The target is a 2,3-diphosphoglycerate-dependent phosphoglycerate mutase from Bacillales.

Target sequence: MGDTMVIALLRHGLTAANERKAYIGWTDAPLSGKGRNMLYEKGRPVSKYDWISTSDLLRTKETAAFWFPEQILHSVSAFREINFGDWEGKTYEQLKELPEYCKWLNAPFTNAPTNGESFAELIERVDRGWNHLIKQSTRNNRMAVVTHGGVIRYLLSKYGVTERDFWDYTISPGEGIELIWSHKESFRRKERCTLLQEVAFTGKKAGQ

Starting minibinder: DIRLFARFMVVEAVIKQLLSKYGDNEKAKKLYKRARKKIFSLMKIFKNVNGLFIIKLAESLFAFLDDDEKQ

In silico complex, binder last:
Amino acid sequence: MGDTMVIALLRHGLTAANERKAYIGWTDAPLSGKGRNMLYEKGRPVSKYDWISTSDLLRTKETAAFWFPEQILHSVSAFREINFGDWEGKTYEQLKELPEYCKWLNAPFTNAPTNGESFAELIERVDRGWNHLIKQSTRNNRMAVVTHGGVIRYLLSKYGVTERDFWDYTISPGEGIELIWSHKESFRRKERCTLLQEVAFTGKKAGQ
Amino acid sequence: DIRLFARFMVVEAVIKQLLSKYGDNEKAKKLYKRARKKIFSLMKIFKNVNGLFIIKLAESLFAFLDDDEKQ
């Protein structure tokens, strides 16, 4: 009965690049003032986790430090957002006339931003990060990953209950979703989870 | 299909950027929810369609839905 495994996928809070709708991947930007205020108003996850991992980017560490005070944060560079290379800090409107950007929009799995990553490269390193979580599951039943939008979308597509869960769930900055396996061994075999549950936060209407 | 997933990811990111024209409010969230299902369906049907074409269709859909909301 105590064989349940939980992975919470949590998205960092808002940055200035997010507010401008600019691409941000490996650029190590902090949360914006608005981003911090939104986190403070929303509060912390109600559920507790045995193990907290982040990417190694500041915005995930800052978010995790607020959410999980007094807990050790384990940086995992494999959970970085996709590297947008030369497009970092730029918007769709600034890039839409570039031929290489248009080529990327049509085939992003194999093409990469100049000095950036393809989705194939993102997937390869995120899968290594997931293998690390499997190793940590020996002693941990409820683990949190504070990461980025692209990483969460990929992991939902692979480990959600069905492929449609990727399409049905939108995870905004400062939000999260729990992937729940009825049996830890199913998680270790890299099977899809059996249940998805949005993460509840303490702020505002958390209680009655 | 992982390639379709990657294409949807990049198109969805652009669609969210385009929604900034409508502000960060309930109207924009509502437009996104209605549009996302239609855009996803189109991308599943038209696997080889140009990503810019899908983005332009999304812009037209937002303009249409915005006019509908005014009624």

All structures and binding outcomes here come from computation, and none is measured.

Problem: Does mutating the binder with I2K, R7Y and Q17E sacrifice binding strength?

Solution: No, predicted strength is preserved, and the starting design remains the baseline. K2 keeps the target's F109 and I123 but loses Y154, while Y7 repeats the arginine's contacts. E17 trades a hydrogen bond to the backbone of target K21 for one to that of E93, whose negative charge may offset any benefit.

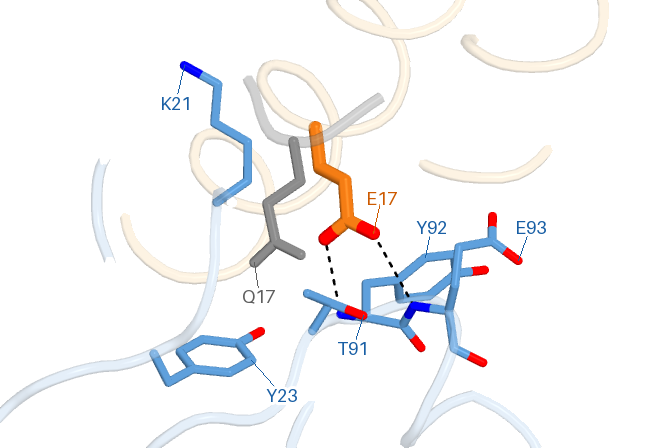
Q17E near target K21, Y92 and E93, with the old side chain gray, the new one orange and target residues blue. These views use one predicted model apiece and draw its polar contacts as dashes; the text follows the consensus of the predictions, so the two can differ.

Problem: Should F40L with I55M be considered a gain-of-binding variant?

Solution: No, it is predicted to lose binding. In the baseline, F40 rests against target W167, and I55 against Y92 and L105. Both replacements are hydrophobic, so shape may matter, but the variant cannot be placed reliably enough to tell.

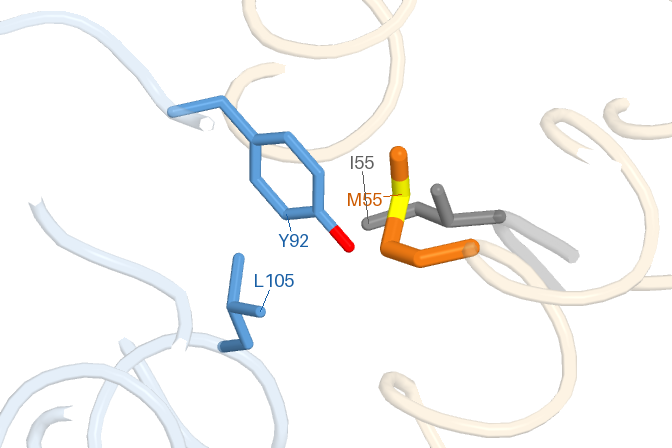
I55M beside target Y92 and L105.

Problem: Where does the A6Q, V10L, Q17I variant land relative to the baseline?

Solution: Far below it in predicted binding, with its placement uncertain. The small A6 and V10 fit against a hydrophobic target patch formed by W104, L105, P108, F109 and F119, which larger side chains plausibly crowd. Isoleucine also lacks Q17's hydrogen-bonding amide.

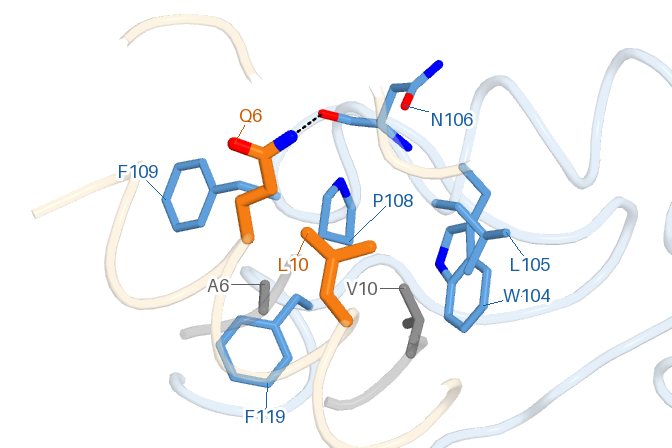
V10L and A6Q among target W104, L105, F109 and F119.

Problem: Could you help me understand how V10K with F40P affects recognition of the target?

Solution: Predicted recognition suffers greatly, and no dependable bound structure emerges. Lysine would bring a charge into V10's hydrophobic surroundings, while proline removes the ring touching target W167 and may distort the binder's second helix. Either could be responsible.

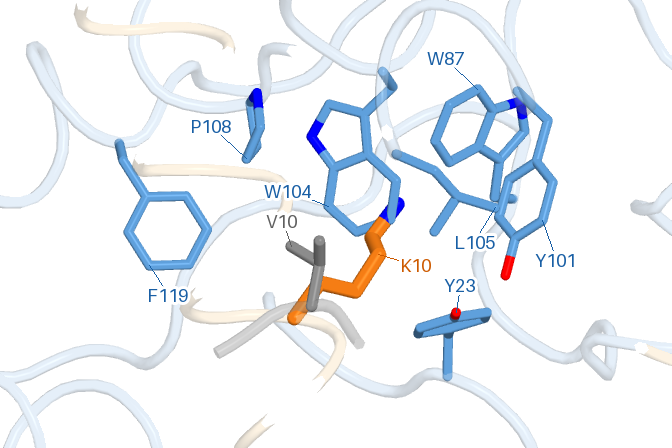
V10K, laid onto the baseline's pose, near target W104, L105, P108 and F119.

Problem: With I2M and N50S, does the binder become less sticky toward the target?

Solution: No, it is modelled as stickier and becomes the baseline. M2 meets the same target residues as isoleucine (F109, I123 and Y154), and position 50 still only grazes N106. Flexible methionine may fit better, but the contacts do not explain the gain.

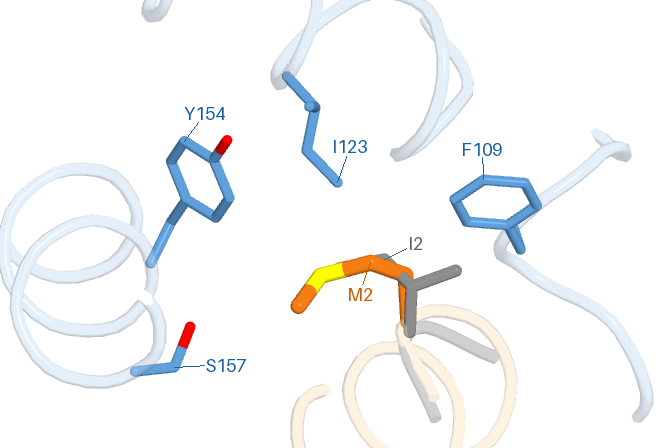
I2M beside target F109, I123 and Y154.

Problem: What binding outcome is expected from R36F with I55R?

Solution: Binding is likely much impaired relative to the baseline, and the bound arrangement is unresolved. R36F removes a positive charge near target R153, but also the arginine that hydrogen-bonds to W167's backbone. I55R puts a charge where isoleucine meets target Y92 and L105, probably an unfavorable exchange.

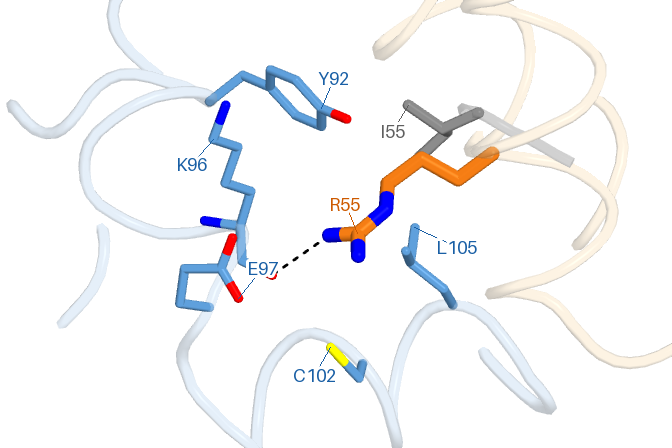
I55R near target Y92, K96 and L105.

Problem: Do M2F, E12Q and K16Q sacrifice binding strength?

Solution: Yes, predicted strength drops. F2 keeps methionine's partners and adds target K158, while position 16 stays peripheral. Neutral Q12 gives up the salt bridge to target R153, a plausible cause that this variant does not isolate.

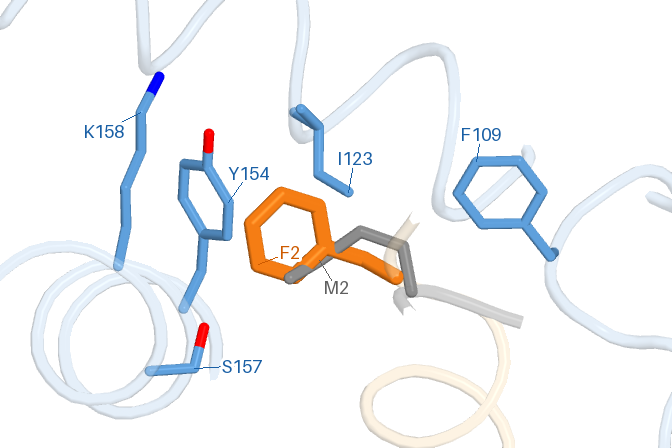
M2F among target F109, I123, Y154 and K158.

Problem: Do M2F, F5Y, F8Y and V14T make a gain-of-binding variant?

Solution: No, it loses predicted binding. F2 adds target F119, and Y8 and T14 retain their predecessors' partners. Y5 leaves target R153 and Y154, reaching W167 and hydrogen-bonding to E163. The cost of partly burying new hydroxyl groups may outweigh that bond.

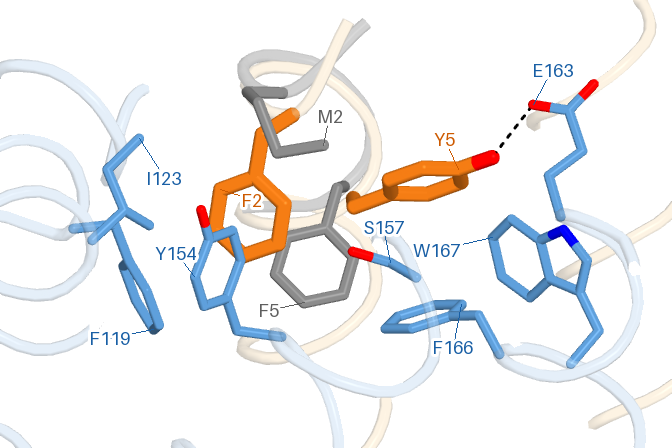
F5Y and M2F near target F119, Y154, E163 and F166.

Problem: Where does the F5L, K16A, S50E, A63K variant land?

Solution: On par in predicted binding, so the baseline stays. L5 loses target R153 and Y154 but holds S157 and F166, suggesting that a ring is dispensable here. E50 settles against target N106, while A16 and K63 make no lasting contact.

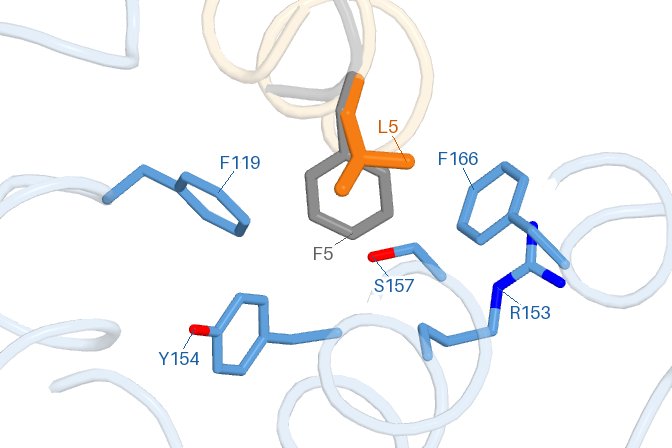
F5L beside target Y154, S157 and F166.

Problem: How do F8Y, L18R and I55M affect recognition?

Solution: Computed recognition suffers severely, leaving no trustworthy structure. In the baseline, F8 lies on target F166 and W167, and both L18 and I55 touch Y92. Added polarity may suit these aromatic surfaces poorly. F8Y and I55M each appear in an earlier weaker variant, but never alone.

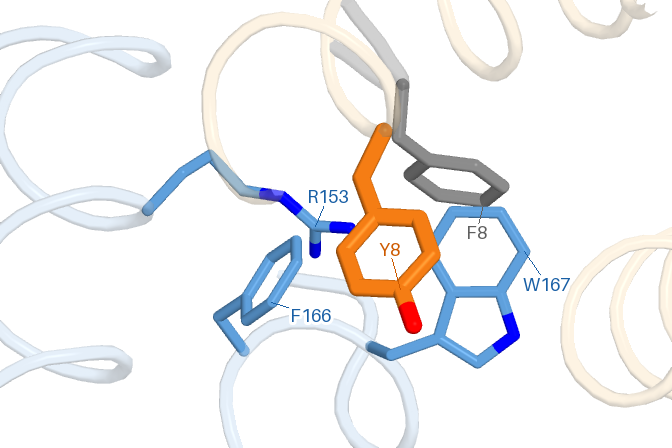
F8Y near target R153, F166 and W167.

Problem: Can you tell me whether F8M with S20H makes the binder less sticky?

Solution: It is predicted to be about equally sticky, and is not carried forward. M8 still covers target F166 and W167, so a flexible hydrophobic chain apparently can replace the ring. H20 touches target K21, as serine does.

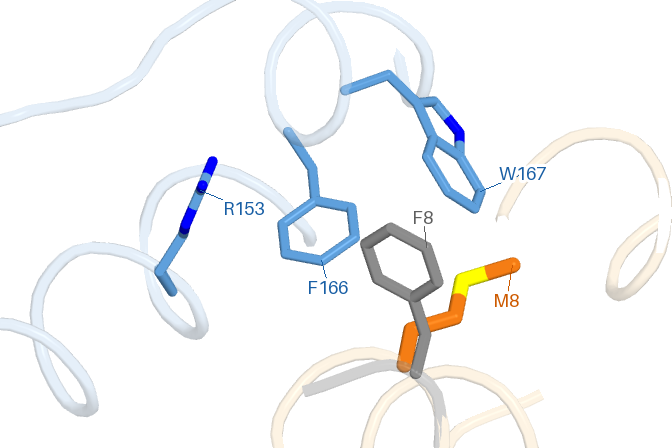
F8M beside target F166 and W167.

Problem: What is the expected outcome of R3I, S20F and L52V?

Solution: Binding is likely improved, and this becomes the baseline. I3 offers target F109 a nonpolar partner in place of arginine, and F20 extends from target K21 to E19 and R20. V52 moves from target Y92 to C102 and L105, with a backbone hydrogen bond to N106. Together these may outweigh R7's lost contacts with N106.

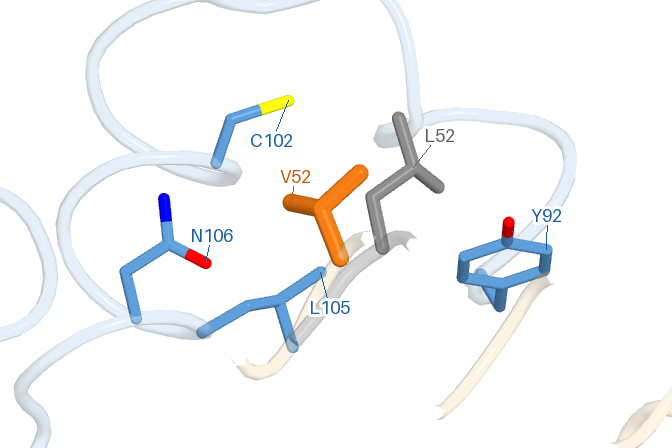
L52V among target Y92, C102, L105 and N106.

Problem: Do M2L, F5L, A13D and G51S sacrifice binding strength?

Solution: No, predicted strength improves, and all are carried forward. Where alanine only brushes target Y23, D13 forms a salt bridge with R153. S51 keeps glycine's backbone bond to target N106 and adds hydrogen bonds to N106 and the L105 backbone. Both leucines lose contacts, including target Y154, so the polar additions seem the likelier source of the gain.

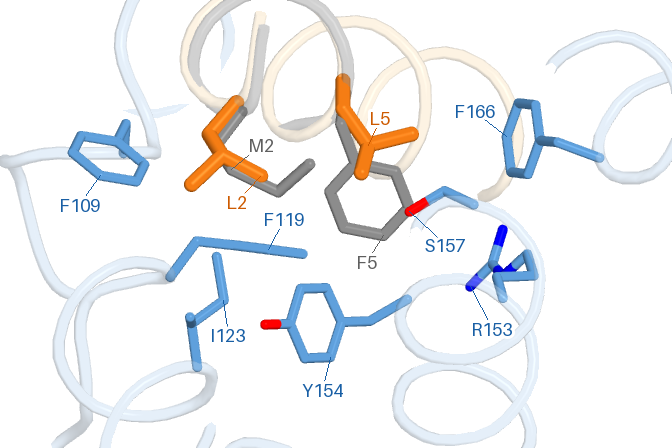
F5L and M2L near target F109, I123, Y154 and F166.

Problem: Should K16E with S41E count as a gain-of-binding variant?

Solution: No, the predicted effect is neutral, and the baseline stands. K16E removes a positive charge near target R153, but neither glutamate engages the target steadily, and V10 loses target F119. The relieved repulsion may matter little.

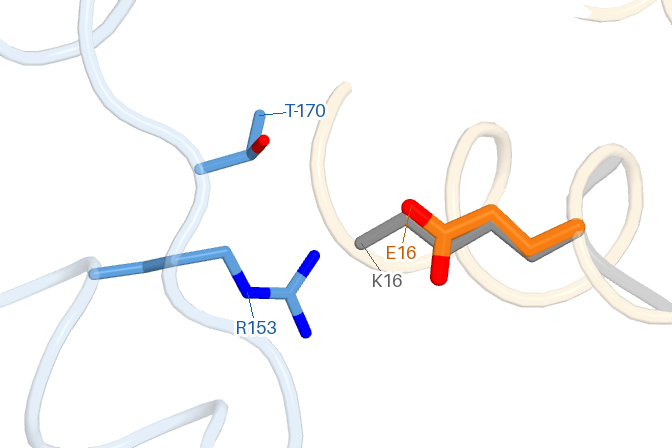
K16E near target R153 and T170.

Problem: Where does the Q17A, F20H, S50Q variant land relative to the baseline?

Solution: Above it in predicted binding, so it takes over. Q50 hydrogen-bonds to target N106, which serine hardly reaches. A17 and H20 still touch target K21, although glutamine's bonds to the target backbone disappear. Elsewhere, the binder's own K21 meets target E93, L2 gains Y154, and binder K16 no longer sits near R153. The credit could be shared among these changes.

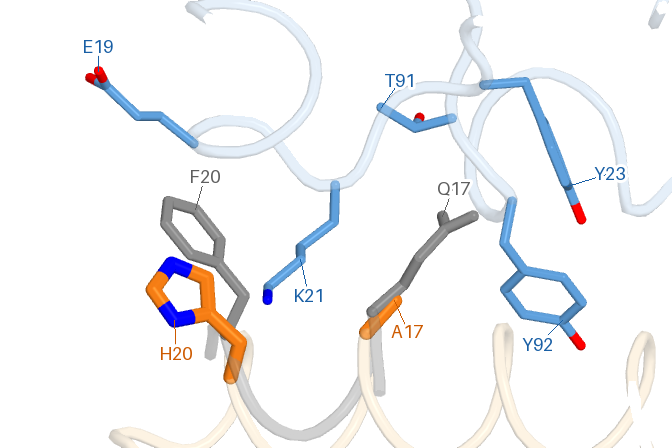
Q17A and F20H beside target E19, K21 and Y92.

Problem: Could you explain what L2I, R7Y, F8I and D13V do to recognition?

Solution: Modelled recognition suffers greatly. I2 and I8 keep the same partners, and Y7 adds a bond to the backbone of target N106. However, V13 trades the salt bridge with target R153 for contact with Y23, and Q50 loses its bond to N106. These polar losses may explain the fall.

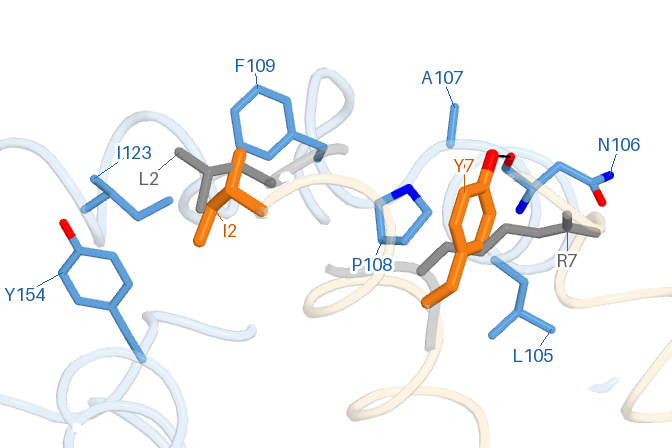
L2I and R7Y near target N106, P108, F109 and Y154.

Problem: What binding outcome is expected from D24P with R36K?

Solution: Binding is likely impaired relative to the baseline. Position 24 has no stable target contact either way. K36 keeps the bond to the backbone of target W167 but loses arginine's packing against that residue. D13's salt bridge to target R153 also disappears as binder K16 approaches it, so part of the cost may be indirect.

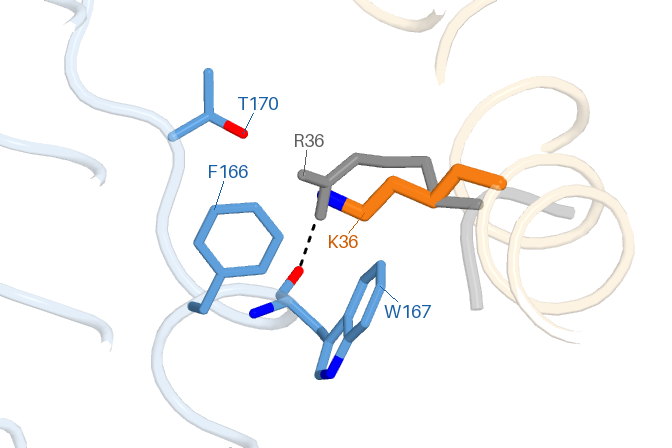
R36K beside target F166, W167 and T170.

The best design carries I2L, R3I, F5L, A13D, Q17A, S20H, N50Q, G51S and L52V. It is predicted to bind far better than the start, with a confidently modelled interface.

Final sequence: DLILLARFMVVEDVIKALLHKYGDNEKAKKLYKRARKKIFSLMKIFKNVQSVFIIKLAESLFAFLDDDEKQ

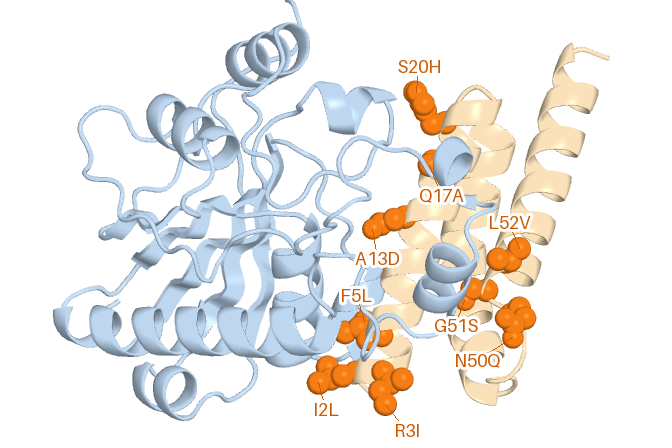
The whole final complex, with the target pale blue, the binder pale orange and side chains that differ from the start as orange spheres.

The predictions favor a hydrophobic face on the binder's first helix. L2 and I3 cover target F109, while L5, F8 and M9 gather around F166, and the small A6 and V10 fit the patch around P108 and F109. Nonpolar V14, L18 and I55 meet target Y92, and R36 and F40 hold W167.

Around this core, they favor acidic residues at binder positions 12 and 13 facing target R153, and hydrogen-bonding side chains at 50 and 51 facing N106. Binder positions 17 and 20 accept varied chemistry.

They disfavor larger residues at binder positions 6 and 10, positive charge at 10, 18 or 55, tyrosine at 8, replacing R36 or F40, and losing either salt bridge to target R153. Because every variant combines mutations, each of these preferences remains an inference.